Client: The target is a C40 family peptidase from the Burkholderia cepacia complex, possibly just one domain of it: MDEQIGDESSLSSESNTPIAVESTLERLRSEALRLIGVHYRYGGTTPQTGFDCSGLVLYVLHHTTTLYVGRTAASMATEGRRVQRAELRVGDLVFFNTRGKVYSHVGIYLGGGQFIHSPSAGGRVRVEDLDDAYWHARYSGARRLIL
The binder is a nanobody, and this is its starting sequence: EVQLVESGGGLVQAGDSLRLSCTASGRTSSIDLTAWFRQAPGKEREFVSVISRIIDSTDYADSVRGRFSISADSAKNTVYLQMNSLKPEDTAVYYCAVYTKGGVVQRGAPGAYDHWGQGTQVTVSS

Predicted starting complex, target first:
């Protein structure tokens, strides 16, 4: 049992220091990985109902940070600061064009060129590579939220 | 636009309970977060509790955790704050606030919230 990992709901906690940010990003990565295998559900926002792409993101951020994140990939794409591919870090949001529209799909960067997402109907939350041909061709950019 | 009306405040003794209500009207389908804040005389407005409509989840300030409970009745467009084991330190004007703008905000920051009620006074005497 790790009391540092508990869902501390203090809104005055660790958000501004480099060490506190790294600890939060580690919790974020761990929470996202725990959700591997959860079914995709259009409009879904919980493990019990399943997730759509942005539902996974808002769930993970809600349970690991003090942030509230809006409902859609498009609205998330206008938040935080833009991040170049070479500067990606764990917790950055990565966006893709999957429906002929930029920023129509979102995942969470996990480091090592990998991201996690809830992909589409019939799929499950999973980790994929940014260098995979399908995702590379559709990459629309990344955003870093201010913790 | 959204309008908010708080009710349920009053004068009580230490150890008593009160239930505050926040009823929303107008464009209530746009509400992402509903929060309670409070402000004691001479102090800054402070976060008390929040409920997220989208993921049906709640959070609390440490000073009230275990004593206060936030809940929602979607059919009535009403959010409640059940306040148990009240202390003189809980004396304040309690405000309901909502966030409707989408995007990313800090849930505990009063500046994030875009619509506010007029407040209801809670006074806890010893």
């Amino acid at each position: 049992m790790d009391e540092q990992i508990g869902d501390e709901s203090s809104l005055s906690s660790e958000s501004n220091t480099p060490i506190a940010v790294e600890s939060t990003l580690e919790r974020l990565r761990s929470e996202a990985l725990r959700l591997i295998g959860v079914h995709y559900r259009y409009g879904g926002t919980t493990p019990q109902t399943g997730f759509d792409c942005s539902g996974l993101v808002l769930y993970v951020l809600h349970h690991t940070t003090t942030l509230y994140v809006g409902r859609t990939a498009a609205s998330m794409a206008t938040e935080g600061r833009r991040v170049q591919r070479a500067e990606l870090r764990v917790g950055d949001l990565v966006f893709f064009n999957t429906r002929g529209k930029v920023y129509s799909h979102v995942g969470i960067y996990l480091g090592g060129g990998q991201f996690i997402h809830s992909p589409s109907a019939g799929g499950r939350v999973r980790v994929e590579d940014l260098d995979d041909a399908y995702w590379h061709a559709r990459y629309s950019g990344a955003r870093r939220l201010i913790l | 636009e959204v309008q908010l009306v708080e009710s349920g405040g009053g004068l009580v003794q230490a150890g008593d309970s009160l239930r505050l209500s926040c009823t929303a009207s107008g464009r209530t389908s746009s509400i992402d977060l509903t929060a309670w804040f409070r402000q004691a005389p001479g102090k800054e407005r402070e976060f008390v509790s929040v409920i997220s409509r989208i993921i049906d989840s709640t959070d609390y300030a440490d000073s009230v955790r275990g004593r206060f409970s936030i809940s929602a009745d979607s059919a009535k467009n009403t959010v409640y704050l059940q306040m148990n084991s009240l202390k003189p330190e809980d004396t304040a004007v309690y405000y309901c606030a909502v966030y409707t703008k989408g995007g990313v905000v800090q849930r505990g920051a009063p500046g994030a919230y875009d619509h506010w009620g007029q407040g209801t006074q809670v006074t806890v005497s010893s």
Where do the two meet?

Consultant: Mostly on target loops, T45 and T46, T65 to R71, E79 and G80, and L145, beside a helical patch of L58, L61 and H62. Numbers simply count along each chain, so they aren't a standard antibody scheme. In the binder's CDR3, R107 reaches H62, T66, L67 and Y68, V104 sits on L67, V69, E79 and L145, and the backbones of G103 and V105 pair with those of G70 and Y68. CDR1 brings D32 and L33 to Y68. CDR2 brings I54, I55 and S57 to T45, L58, H62 and Y68. Structures and outcomes alike are computed, not measured, and may be wrong.

Client: The first step is R107H, in CDR3. What does it do to the interaction with the target?

Consultant: It is predicted to loosen it severely, so the template stays as it is. R107 packs on H62, T66, L67 and Y68, and its side chain hydrogen-bonds to H62 and to the backbone of T65 and L67. With H107 the model finds no placement it trusts, so there are no new contacts to read. Histidine is shorter and carries less positive charge, which probably leaves much of that network unfilled.

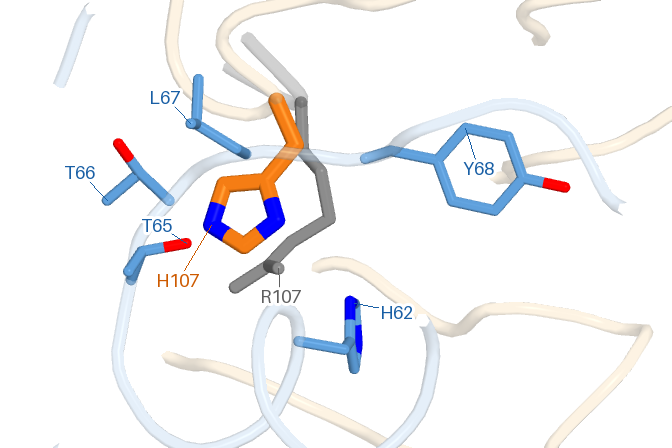
R107H, with the old side chain gray, the new one orange, and the target's H62, T65, T66, L67 and Y68 blue. Dashes in these pictures mark polar contacts in a single prediction; the text counts only contacts that most of the models share.

Client: Next is S57H, in CDR2. Which direction does binding move?

Consultant: Nowhere much, by the prediction; the template keeps S57. The serine hydrogen-bonds to the target's H62 and rests on it. H57 leans on the neighbouring H63 instead, and R107 exchanges its bond to H62 for one to the backbone of T66. The larger ring finds a new partner but loses an old one, which may be why the two come out level.

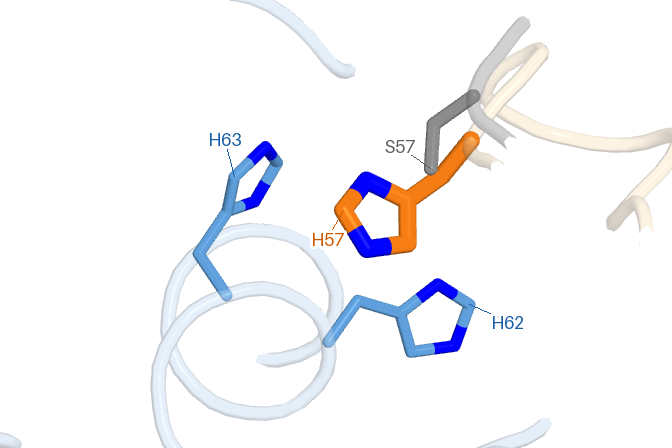
S57H beside the target's H62 and H63.

Client: Suppose the template acquires R107F. Which direction would binding move?

Consultant: Downward, most likely, and by a wide margin; R107 stays. Again the model settles on no reliable placement. Phenylalanine has bulk but no charge and no side-chain hydrogen bonds, so it can't replace the arginine's bonds to H62 and to the backbone of T65 and L67. Taken with R107H, this suggests that an aromatic ring doesn't do the arginine's job.

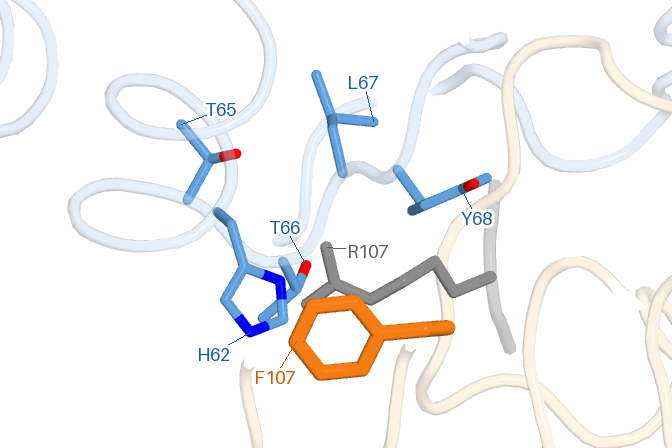
R107F with the target's H62, T65, T66, L67 and Y68.

Client: Tag the G103S variant, in CDR3: better, worse or tie?

Consultant: Tie, as predicted, so G103 remains. The glycine's backbone pairs with that of G70. S103 makes only glancing contact with Y68, V69, G70 and E79, but its neighbour G102 takes over the backbone pairing with G70. R107 also shifts, losing its bond to H62 and its packing on Y68 while gaining a bond to the backbone of T66. The handover to G102 may be what keeps the result level.

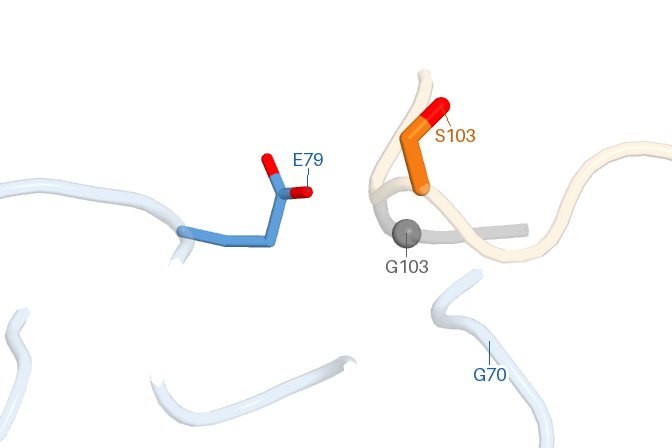
G103S with the target's G70 and E79.

Client: I'm planning to introduce D59Q, in CDR2. What happens to binding?

Consultant: Binding is expected to stay put, and the template is unchanged. Neither D59 nor Q59 holds a steady contact with the target. The one difference is at R107, which trades a bond to the backbone of L67 for one to the backbone of T66. Changing charge at a position that doesn't touch the target plausibly matters little.

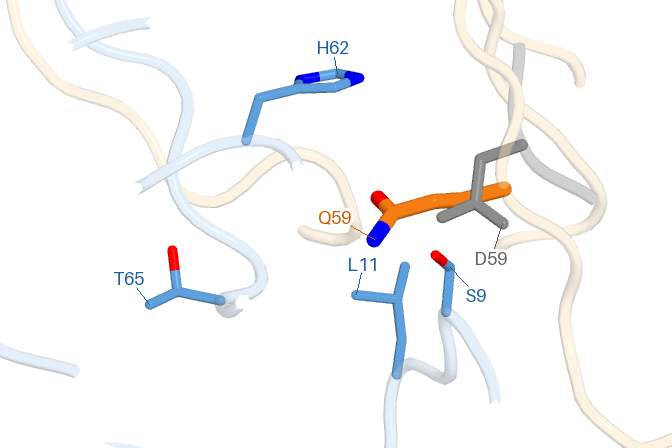
D59Q with the target's S9, L11, H62 and T65.

Client: S57Q returns to CDR2. What does it do to the interaction?

Consultant: Nothing notable is predicted; the interaction holds and S57 stays. Q57 spreads over Y59, H62 and H63 and hydrogen-bonds to H63, where the serine bonded to H62. T58 adds a backbone bond to H62, while R107 loses its own bond there and its packing on Y68, though it gains one to the backbone of T66. As with S57H, a longer side chain gains and loses contacts without a net benefit.

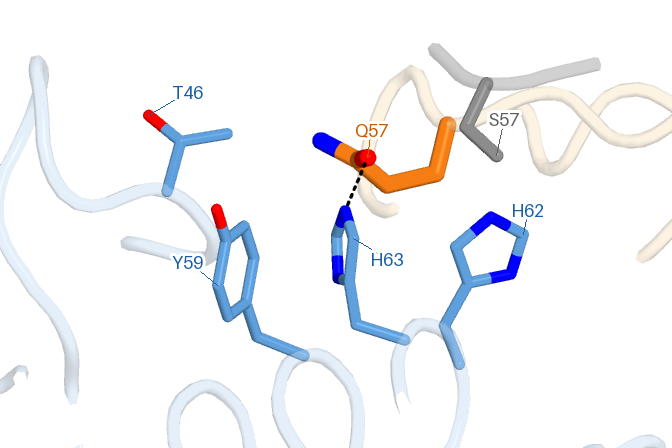
S57Q with the target's T46, Y59, H62 and H63.

Client: Now G108R, next to R107 in CDR3. Which direction does binding move?

Consultant: Upward, by the prediction, so R108 joins the template. G108 has no steady contact with the target, whereas R108 packs on T66. R107 gives up its bond to H62 and its packing on Y68, so the gain comes despite some loss next door. A long side chain where there was none probably covers more of the target.

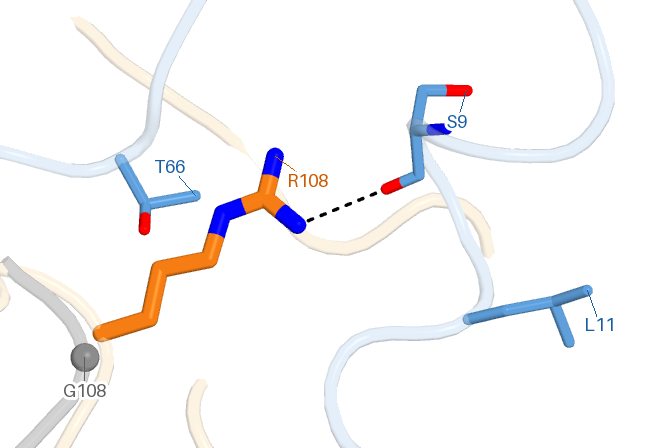
G108R with the target's S9, L11 and T66.

Client: With R108 in place, suppose the template acquires L33F, in CDR1. Which direction would binding move?

Consultant: Downward, most likely, and far down; L33 stays. The leucine packs on the target's Y68, and with F33 the model no longer offers a placement worth trusting. Phenylalanine is also greasy, so lost hydrophobic character is an unlikely culprit. Its larger, flat ring may simply not fit where leucine does.

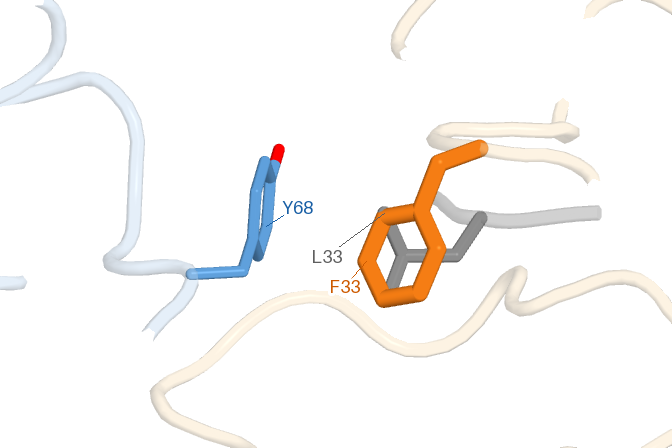
L33F beside the target's Y68.

Client: Tag the V104L variant, in CDR3: better, worse or tie?

Consultant: Better, as predicted, and L104 is carried forward. In the current template V104 packs on L67, V69 and E79. L104 keeps all three and adds L145. The backbone pairing between G103 and G70 disappears, yet the variant still comes out ahead. Leucine is slightly larger and just as greasy, which likely suits this mostly hydrophobic patch.

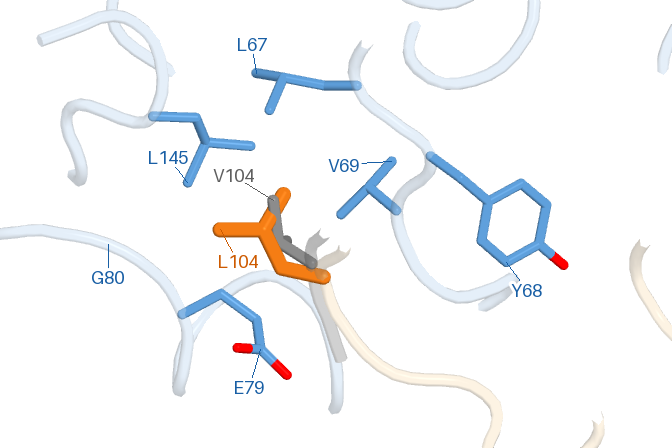
V104L with the target's L67, Y68, V69, E79, G80 and L145.

Client: I'm planning to introduce L33Q in CDR1. What happens to binding?

Consultant: Binding is expected to drop sharply, so L33 stays. Its packing on Y68 can't be compared with anything, because the model gives no dependable placement for Q33. Glutamine is close to leucine in size but polar, so here the likely problem is the loss of a greasy surface against Y68.

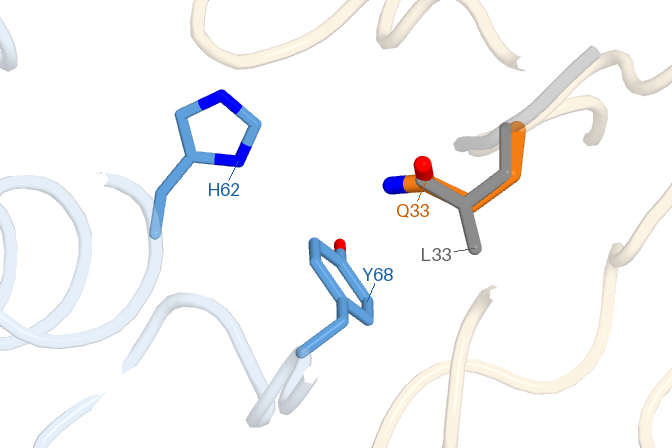
L33Q with the target's H62 and Y68.

Client: And L33T, at the same position. What does it do to the interaction?

Consultant: It is predicted to loosen it badly, and the template again keeps L33. Once more the leucine's contact with Y68 gives way to a model without a trustworthy placement. Threonine is smaller and partly polar. Across the three swaps, a bigger ring, a polar chain and a shorter chain all fail in the prediction, which suggests that both leucine's size and its greasiness count.

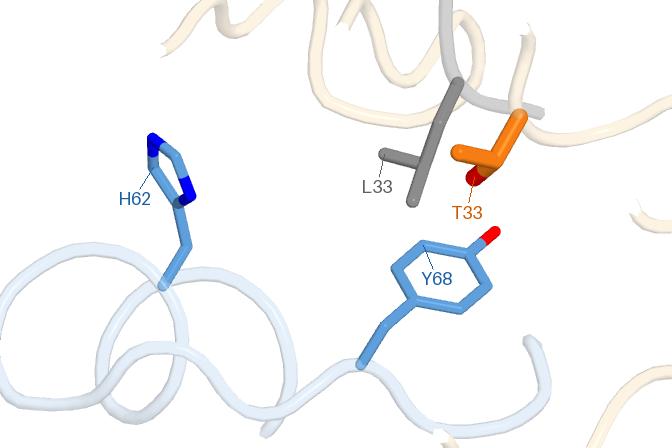
L33T with the target's H62 and Y68.

Client: Next is R108S, in CDR3. Which direction does binding move?

Consultant: Downward, by the prediction, so R108 stays. In this template R108 forms a salt bridge with the target's E14 and packs on T66. S108 only grazes T66, although R107 gains a bond to the backbone of T66. Serine is short and uncharged, so it can't make that salt bridge, a likely part of the loss.

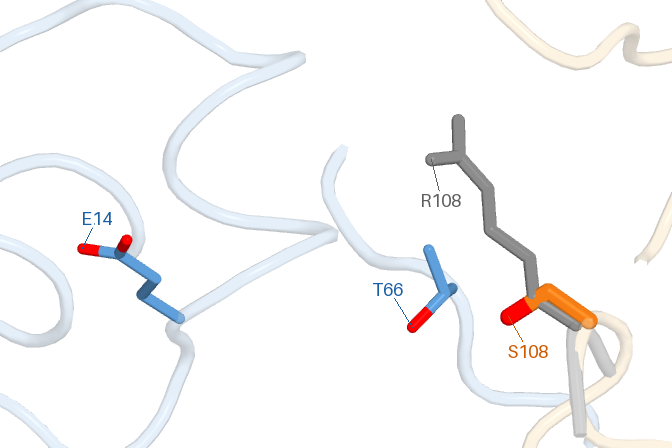
R108S with the target's E14 and T66.

Client: Suppose the template acquires Q106D, also in CDR3. Which direction would binding move?

Consultant: Upward, most likely, and D106 enters the template. Q106 hydrogen-bonds to T66 and packs on L67. The shorter D106 keeps the bond to T66 but gives up L67, while R107 gains a bond to the backbone of T66. That is a mixed exchange, and the contacts alone don't clearly explain the gain.

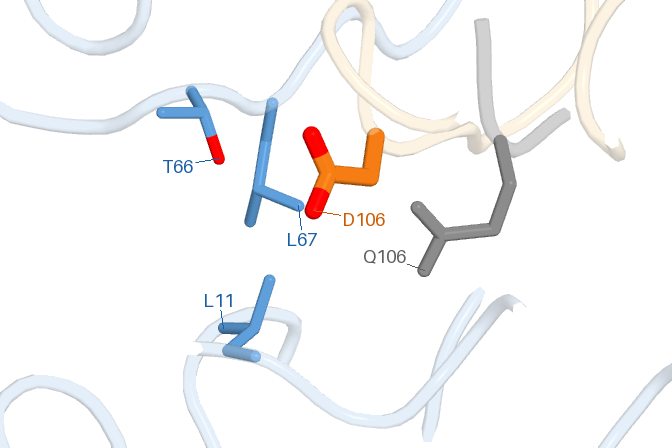
Q106D with the target's L11, T66 and L67.

Client: Tag the S52I variant, in CDR2: better, worse or tie?

Consultant: Tie, as predicted, so S52 remains. The serine only brushes Y68. I52 packs on both H62 and Y68, and I54 picks up packing on Y68 as well. The added greasy contact looks useful, but it isn't predicted to strengthen binding, and the contacts don't show why.

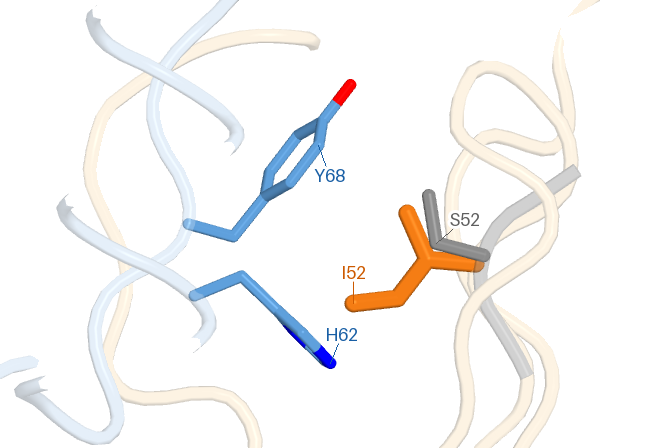
S52I with the target's H62 and Y68.

Client: I'm planning to introduce A109R, one place beyond R108 in CDR3. What happens to binding?

Consultant: Binding is expected to stay put, and A109 is kept. The alanine has no steady contact with the target, and R109 manages only a light touch on S12. A long, charged side chain probably adds little when it finds no firm partner.

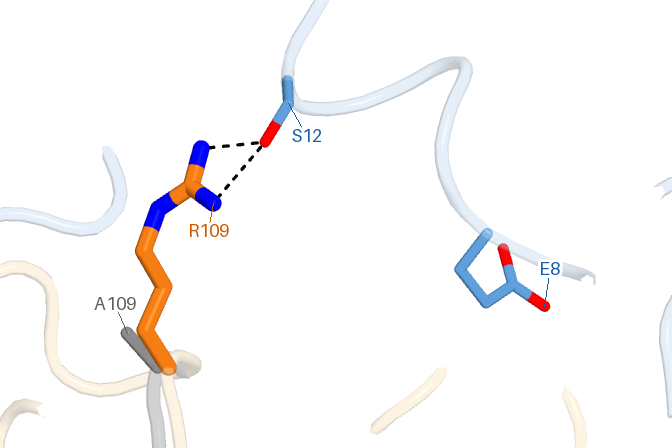
A109R with the target's E8 and S12.

Client: What does D32Y, in CDR1, do to the interaction?

Consultant: It is predicted to loosen it, so D32 stays. The aspartate both hydrogen-bonds to the target's Y68 and packs on it. Y32 keeps the packing but not the bond. The lost bond is a reasonable suspect, since the larger aromatic side chain doesn't make up for it.

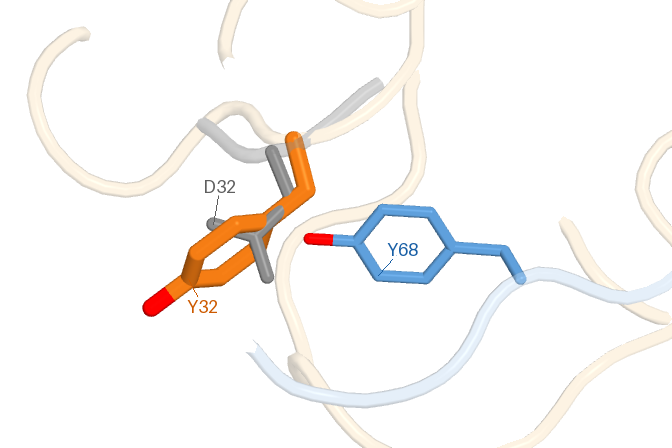
D32Y beside the target's Y68.

Client: R108S again, now that the template carries D106. Which direction does binding move?

Consultant: Downward once more, by the prediction, and R108 stays. This time arginine and serine are both modelled packing on T66, and no salt bridge to E14 appears for either. The listed contacts therefore don't separate them, though arginine's greater length and charge may still help.

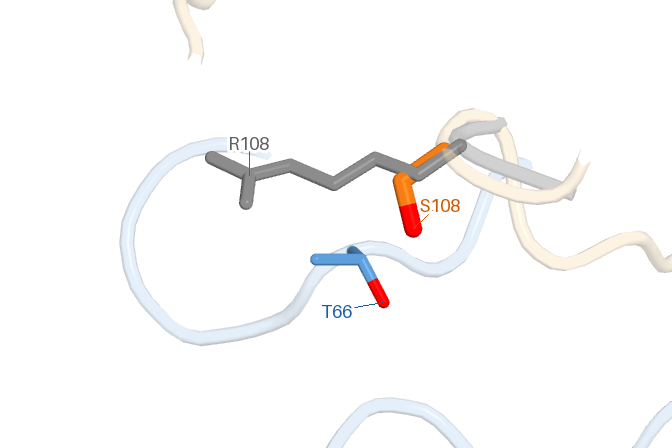
R108S beside the target's T66, in the template with D106.

Client: Suppose the template acquires V105T, in CDR3. Which direction would binding move?

Consultant: Probably nowhere; it stays flat, and V105 is kept. Both residues pack on Y68, and both pair with its backbone through their own. Threonine is close to valine in size, so the small added polarity seems to cost nothing here.

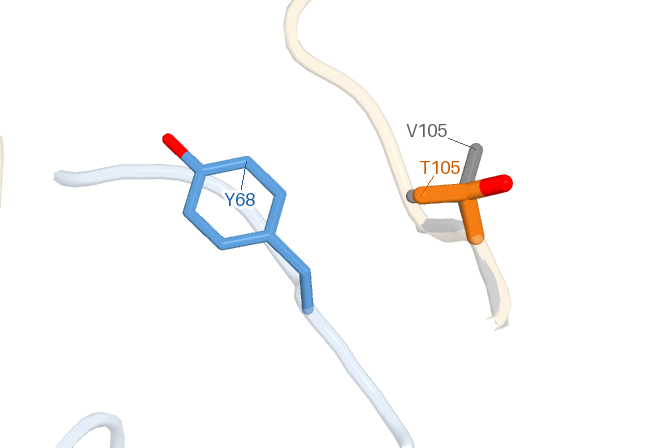
V105T beside the target's Y68.

Client: So which design stands at the end?

Consultant: The template with G108R, V104L and Q106D, predicted to bind far better than the start: EVQLVESGGGLVQAGDSLRLSCTASGRTSSIDLTAWFRQAPGKEREFVSVISRIIDSTDYADSVRGRFSISADSAKNTVYLQMNSLKPEDTAVYYCAVYTKGGLVDRRAPGAYDHWGQGTQVTVSS

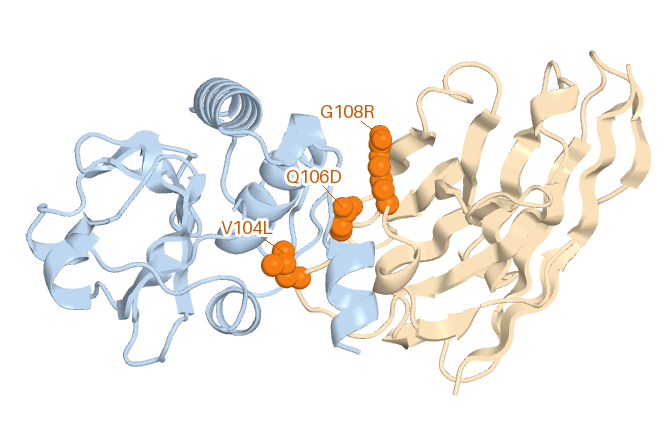
The whole final complex, with the target pale blue, the binder pale orange, and the side chains that differ from the start as orange spheres.

Client: What does this target want from a binder?

Consultant: The predictions favor a CDR3 built around arginine at 107, long and charged enough to bond along T65 to L67; neither histidine nor phenylalanine replaces it. They favor leucine at 104 over valine, against L67, V69, E79 and L145, and arginine at 108 over glycine or serine, near T66. Aspartate at 106 beats glutamine, for reasons the contacts leave open. In CDR1, Y68 wants leucine at 33, not something bulkier, shorter or polar, and aspartate at 32 rather than tyrosine. The swaps tried at 52, 57, 59, 103, 105 and 109 change little, so those positions look tolerant, at least of these residues. What to avoid is disturbing R107 or L33, or assuming that extra contact always helps: S52I adds plenty and gains nothing.